# Mutating a nanobody against an archaeal rhodanese-like domain-containing protein

Target, a rhodanese-like domain-containing protein from Archaea: MTSFPIITAEELRGRLYSRQNILILDTNEKEYYDNGHIPGAKHLPYQGMVMELRKMNIPKNMEVITYCKNSMCTACHIAAEKLKILGYTNIKILVEGTDGWAKAGFRLEK

Starting nanobody, numbered sequentially along the chain: QVQLVESGGGLVQAGGSLRLSCTASGYDLSINRMAWYRQAPGKERELVAAIRNDDSIYYADSVKGRFTISRDNTKNTVSLQMDSLKPEDTAVYYCNAFRIDLTEKRLTMFWGQGTQVTVSS

Predicted complex (target, then binder):
């Protein structure tokens, strides 16, 4: 079993407003990402993410937040597991995903 | 602690059926959903079907109409009835669940050991 702290849509929005240095990973299919994603999110599905992470040269202690569509999917959980194996130490999951972000009334970026 | 106990995998001819079962052992009112994933050789693990506490159900397009997920809340058991099996369904099938602890603000994820499903032509 693996365990990760969670973050709410409200908390994540607060971090964006305060311009905190965070990495937000959208783990959805490319089509879903293109139709709307959380502001500043990078598209990085768990399939093939190890190679893409190496290209990004992200500090291992950076706050990284993964999300997918909603609490029904676990793509963001699998991505978090991979990040942990790669040595990332500050990983959180937005369980509510894109659907929860939109339901809270927050804008999606295209 | 929550543990996932799987059964029902095996070898079957194309067009046949199998029923997978997964039980979350221990007391677990906090499990938010249970799901089946599969991993074919050389492929990444993929979501096959999921069912939530509120009976919301998801199926991957490749299995819709052939697979049926169901649950028995009195036994904390989720089943996957697999009909009209194809060689392409050959994979290790994994039971997956997660629990959200709102007091600790943590998500905990559980995986079974996996059960092999082999569909011969």
């Amino acid at each position: 079993m693996t365990s990760f702290p969670i973050i709410t849509a409200e908390e994540l929005r607060g971090r964006l407003y305060s311009r905190q240095n965070i990495l937000i990973l959208d783990t959805n299919e490319k089509e879903y990402y293109d139709n709307g994603h959380i502001p500043g999110a990078k598209h990085l599905p768990y399939q093939g993410m190890v190679m893409e992470l190496r290209k990004m040269n992200i500090p291992k202690n950076m706050e990284v937040i993964t999300y997918c569509k909603n609490s029904m999917c676990t793509a963001c959980h699998i991505a978090a597991e991979k990040l942990k194996i790669l040595g990332y130490t500050n990983i959180k999951i937005l369980v509510e995903g894109t659907d929860g972000w939109a339901k809270a009334g927050f804008r999606l970026e295209k | 602690q929550v543990q996932l106990v799987e059964s029902g995998g095996g070898l079957v001819q194309a067009g046949g059926s199998l029923r997978l079962s997964c039980t979350a052992s221990g007391y677990d009112l906090s499990i938010n959903r249970m799901a089946w994933y599969r991993q074919a050789p050389g492929k990444e693990r993929e979501l096959v079907a999921a069912i939530r506490n509120d009976d919301s159900i998801y199926y991957a397009d490749s299995v819709k109409g052939r697979f049926t997920i169901s649950r028995d809340n009195t036994k904390n058991t989720v089943s996957l009835q697999m009909d009209s099996l194809k060689p392409e369904d050959t994979a290790v099938y994994y039971c997956n669940a997660f629990r959200i602890d709102l007091t600790e603000k943590r998500l905990t994820m559980f995986w079974g050991q996996g059960t092999q499903v082999t569909v011969s032509s």

All structures and binding effects here are computed predictions, not measurements.

1. Is the binder's R106D/F110L variant likely to gain or lose affinity? Prediction: Likely to lose a great deal. In the parent, here the starting design, CDR3 residue R106 hydrogen-bonds to target S3 and lies along S3, F4 and P5, while binder F110 rests against target M1. The variant cannot be placed reliably on the target, so neither mutation can be singled out.

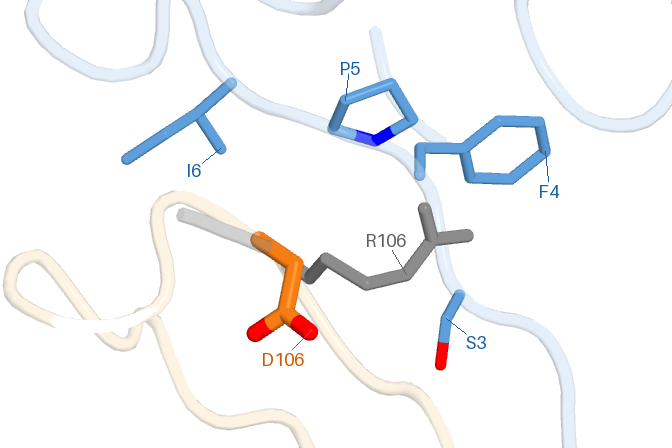
R106D near target S3, F4, P5 and I6, with the old side chain gray, the new one orange and target residues blue. These views use one predicted model apiece and draw its polar contacts as dashes; a bond that most other predictions lack is treated as absent in the text.

2. Would F98M hurt the binder's grip? Prediction: No, binding should hold steady. The CDR3 phenylalanine sits against target helix residues T74 and H77, whereas methionine meets target S71. Binder M109 and W111 also lose packing against that helix. The aromatic ring appears dispensable, but the parent stays.

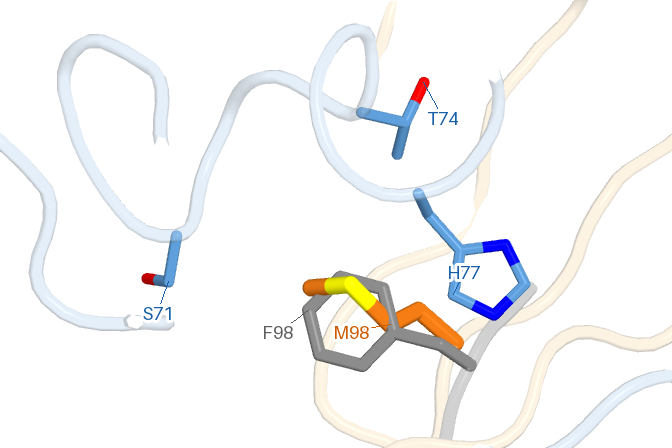
F98M beside target S71, T74 and H77.

3. How does A50L/I100W fare against the parent? Prediction: It fares far worse. In the parent, A50 in CDR2 grazes target M72, and I100 in CDR3 makes a hydrophobic contact with target V95. Both mutations add bulk, so crowding is plausible, but there is no dependable model of the complex to confirm it.

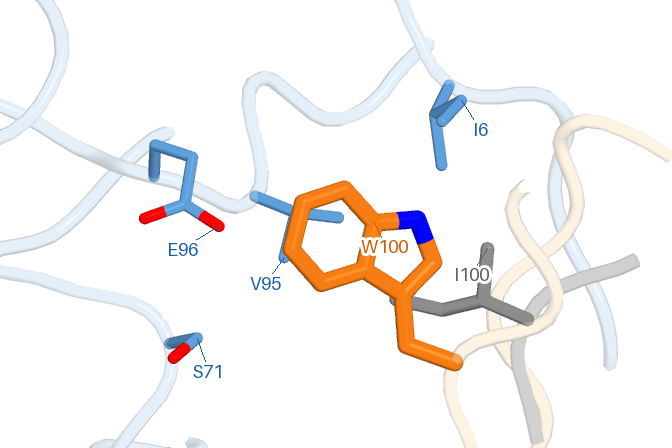
I100W with target I6, S71, V95 and E96.

4. Does K105N help, hurt or make no difference? Prediction: It hurts. This CDR3 position keeps its backbone hydrogen bond to target I6, and asparagine adds packing there, but the salt bridge to target E11 disappears. Binder W111 also loses its packing against target I78. A neutral amide seems a poor substitute for a positive charge facing glutamate.

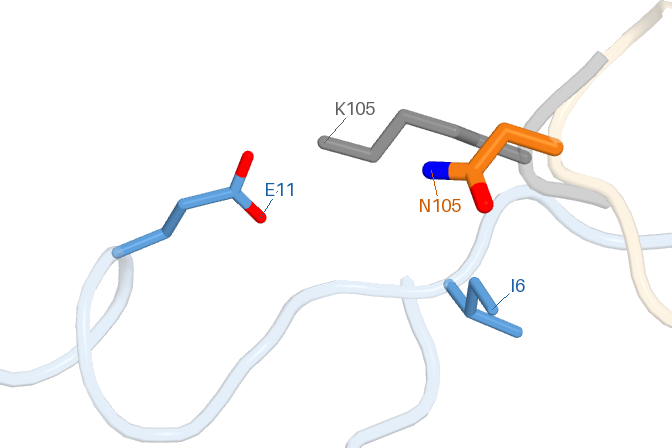
K105N beside target I6 and E11.

5. What is the binding consequence of R33S/F98P? Prediction: Negligible. In CDR1, R33 hydrogen-bonds to target T74 and the M72 backbone, while serine only brushes S71 and M72. Proline at binder position 98 makes no lasting contact. Binder L107 gains packing with target I93, but other contacts fall away, leaving the unchanged outcome unexplained.

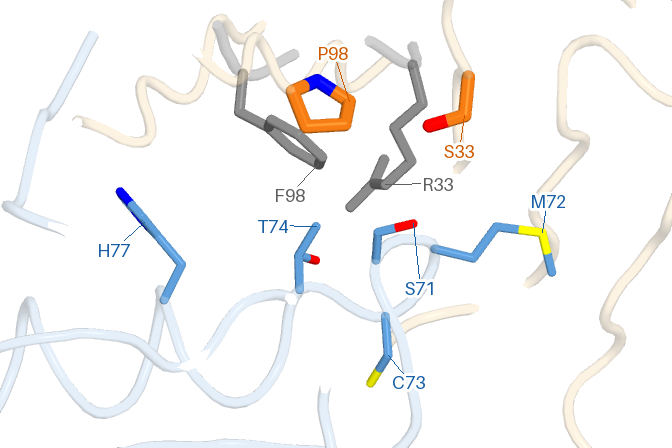
R33S and F98P near target S71, M72, C73, T74 and H77.

6. Does M109K/F110I gain or lose affinity relative to the parent? Prediction: It loses affinity. The parent's M109, in CDR3, pairs its backbone with target T2 and leans on H77 and E81, while binder F110 covers target M1. Lysine may be unwelcome at a site that suits nonpolar packing, but the variant has no reliable bound structure and either mutation could be responsible.

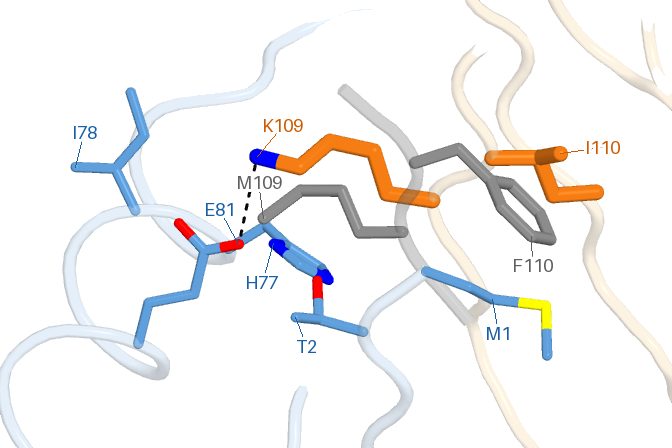
M109K and F110I with target M1, T2, H77, I78 and E81.

7. Is F98L/R106W likely to gain or lose affinity? Prediction: Likely neither; affinity probably holds. Leucine keeps contact with target H77 but not T74. Tryptophan covers target S3, F4 and P5 without arginine's hydrogen bonds. Binder L107 trades a hydrogen bond to target S3 for packing with I6 and I93, so nonpolar contact may offset the polar losses.

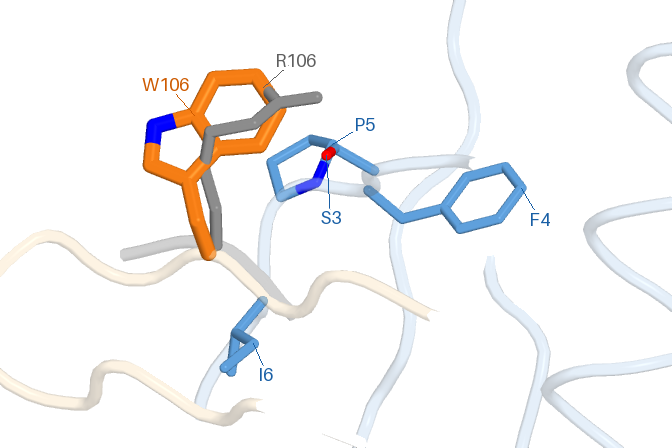
R106W alongside target S3, F4, P5 and I6.

8. Would R106H hurt the binder's grip? Prediction: Yes, it would weaken binding. Histidine retains only the contact with target P5, giving up the hydrogen bonds to S3 and the packing along S3 and F4. Its smaller side chain may cover too little of this target strand.

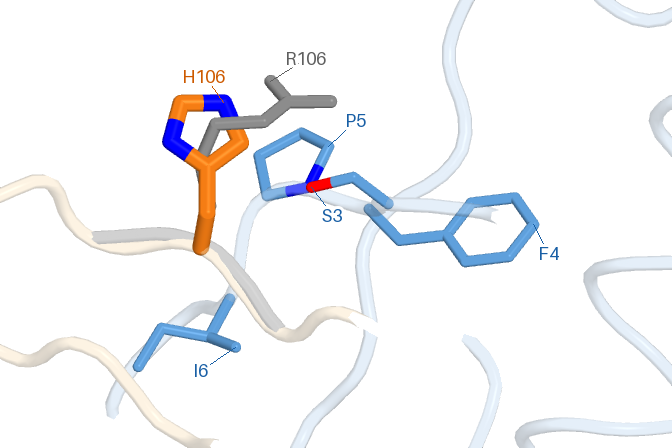
R106H alongside target S3, F4, P5 and I6.

9. How does K105R/T108G compare with the parent? Prediction: It fares worse. Arginine preserves both the backbone bond to target I6 and the salt bridge to E11. Glycine gives up threonine's packing against target M1 and S3 and its hydrogen bond to S3. It may also make CDR3 too flexible, although the two mutations' effects cannot be separated.

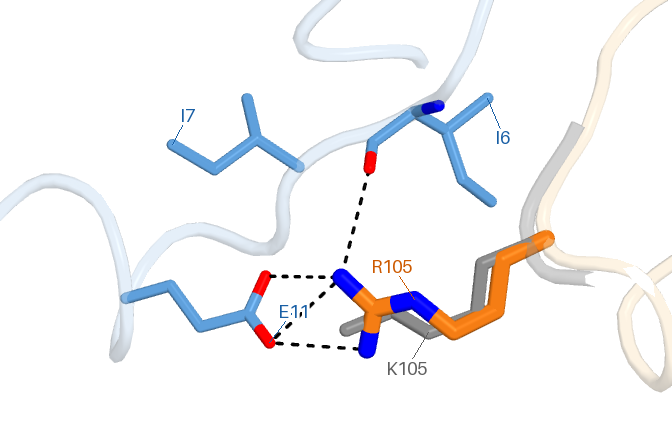
K105R near target I6, I7 and E11.

10. Is F98T helpful, harmful or neutral? Prediction: Helpful. Threonine only skims target H77, where phenylalanine pressed against T74 and H77. Binder R33 gains hydrogen bonds to target H77 and the backbones of S71 and C73, while binder R106 loses contact with target P5. A small polar residue may suit this partly polar patch better than a large nonpolar one. This variant becomes the parent.

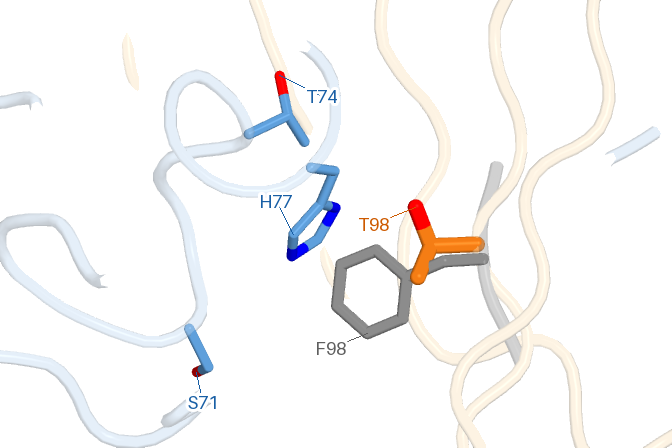
F98T beside target S71, T74 and H77.

11. What effect does T108S have on binding? Prediction: None. Serine keeps a hydroxyl, the hydrogen bond to target S3 and the contact with M1. Binder R106 regains target P5, while binder R33 loses its newly formed hydrogen bonds, suggesting that those are not essential. The parent is retained.

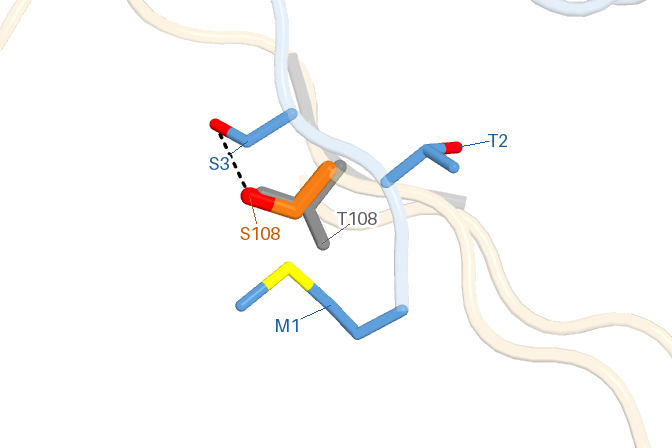
T108S with target M1, T2 and S3.

12. Does K105Y gain or lose affinity compared with the parent? Prediction: It loses affinity. Tyrosine preserves the backbone bond to target I6 but cannot form the salt bridge to E11. Two quite different uncharged replacements now point to a preference for positive charge here.

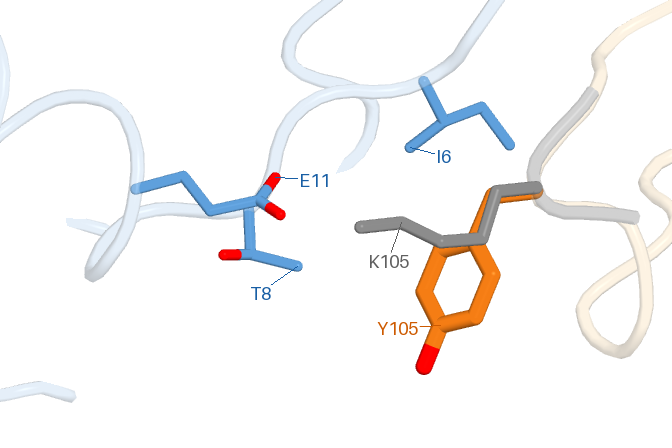
K105Y near target I6, T8 and E11.

13. Is T98Y/R106T likely to raise or lower affinity? Prediction: Likely to lower it. Tyrosine reaches target S71 and T74 and hydrogen-bonds to the S71 backbone, while binder R33 loses its added bonds. Threonine at binder position 106 touches only target F4 and no longer bonds to S3. Shortening that side chain may be the cost, as with R106H, but this pair does not isolate it.

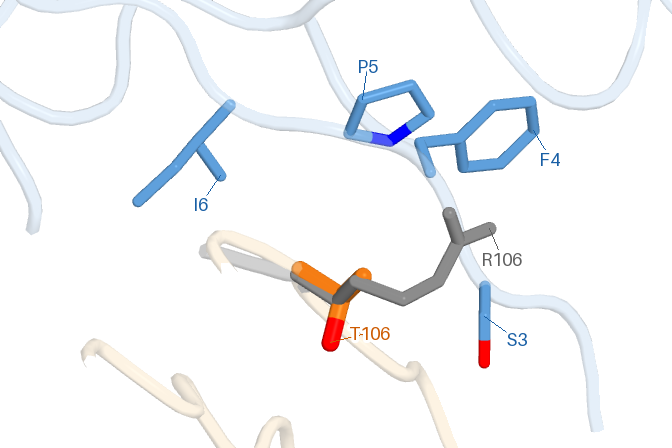
R106T alongside target S3, F4, P5 and I6.

14. Would T108K weaken the binder's hold? Prediction: No, binding should stay about level. Lysine makes only glancing contact with target T2 and S3, losing threonine's packing and hydrogen bond. Binder R106 again recovers target P5 as binder R33 sheds its added bonds. The side-chain contacts of position 108 seem expendable, and the parent stays.

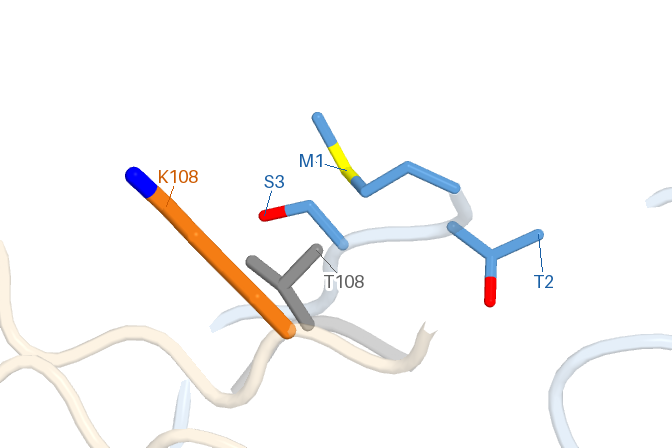
T108K with target M1, T2 and S3.

15. How does M109W/F110L fare beside the parent? Prediction: It fares better. Tryptophan keeps methionine's backbone pairing with target T2 and its contacts with H77 and E81. It adds packing against target T2, F4 and I93 and a hydrogen bond to E81. Leucine still meets target M1, and binder L107 gains target V95, though binder R33 loses its added bonds. The broad indole, spanning strand and helix, is a plausible contributor, but neither mutation is tested alone. Both are carried forward.

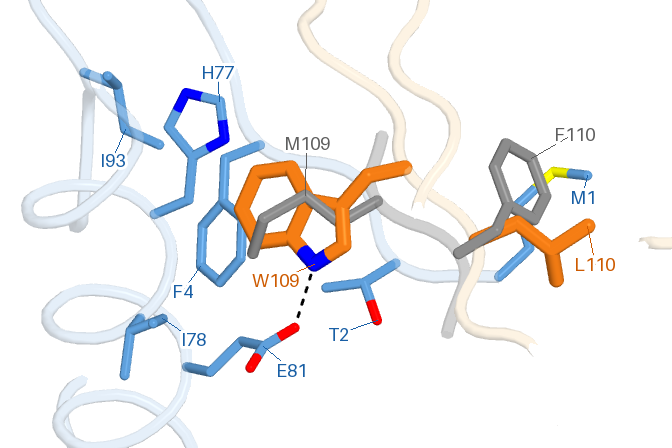
M109W and F110L among target M1, T2, F4, H77, E81 and I93.

16. Does L102R/T108S help, hurt or leave binding unchanged? Prediction: It helps. In CDR3, L102 hardly reaches target I6, whereas arginine forms a salt bridge with target E96. Serine keeps the contact with target M1 and the hydrogen bond to S3. Since T108S alone is neutral in an earlier parent, the new charge pair probably supplies the gain. Both mutations join the parent.

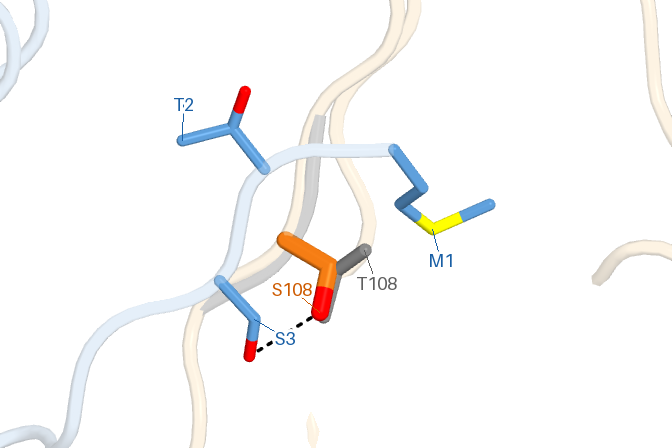
T108S beside target M1, T2 and S3.

17. What does R106Y change about binding? Prediction: Little. Of arginine's contacts with target S3, F4 and P5, tyrosine keeps only P5. The salt bridges to target E11 and E96 also vanish. Binder I100 shifts from target V95 to I6, and binder W111 gains packing with target E81. These contacts do not readily explain why predicted binding holds. The parent stays.

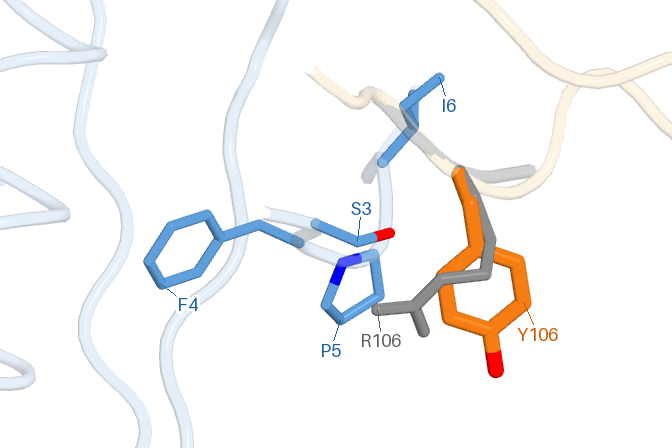
R106Y alongside target S3, F4, P5 and I6.

The best design carries F98T, L102R, T108S, M109W and F110L. It is predicted to bind far better than the starting nanobody, with moderate confidence in its modeled interface.

Final sequence: QVQLVESGGGLVQAGGSLRLSCTASGYDLSINRMAWYRQAPGKERELVAAIRNDDSIYYADSVKGRFTISRDNTKNTVSLQMDSLKPEDTAVYYCNATRIDRTEKRLSWLWGQGTQVTVSS

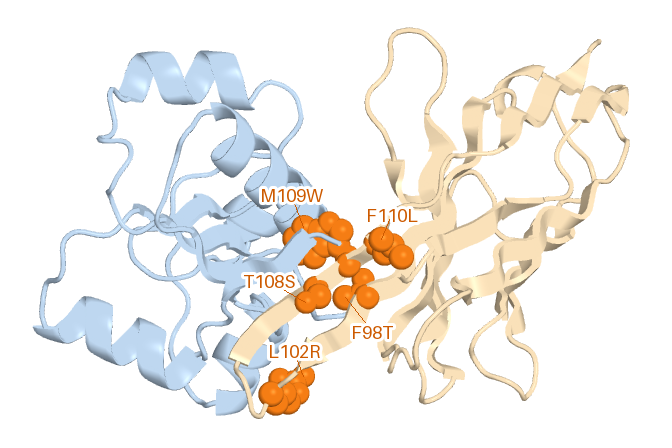
The whole final complex, with the target pale blue, the binder pale orange and side chains that differ from the start as orange spheres.

The predictions favor a CDR3 whose backbone, at positions 105, 107 and 109, pairs with target I6, F4 and T2. Large hydrophobic side chains suit this region: binder L107 and W109 both reach target H77 and I93, with binder L110 against target M1. Positive charges at binder positions 102 and 105 complement target E96 and E11. Threonine is the preferred residue tried at binder position 98, while 108 accepts threonine, serine or lysine. Position 106 favors arginine or a large aromatic ring.

Outside CDR3, binder R33 and R52 hold the target loop around M72, and framework residues Y37, E44 and W111 engage the target helix from T74 to K82. Of these, only R33 is mutated, with no net predicted cost alongside F98P.

The predictions disfavor uncharged residues at binder position 105 and shorter side chains at 106. Glycine at 108, lysine at 109 and added bulk at 50 and 100 also look risky, though that evidence comes only from paired mutations.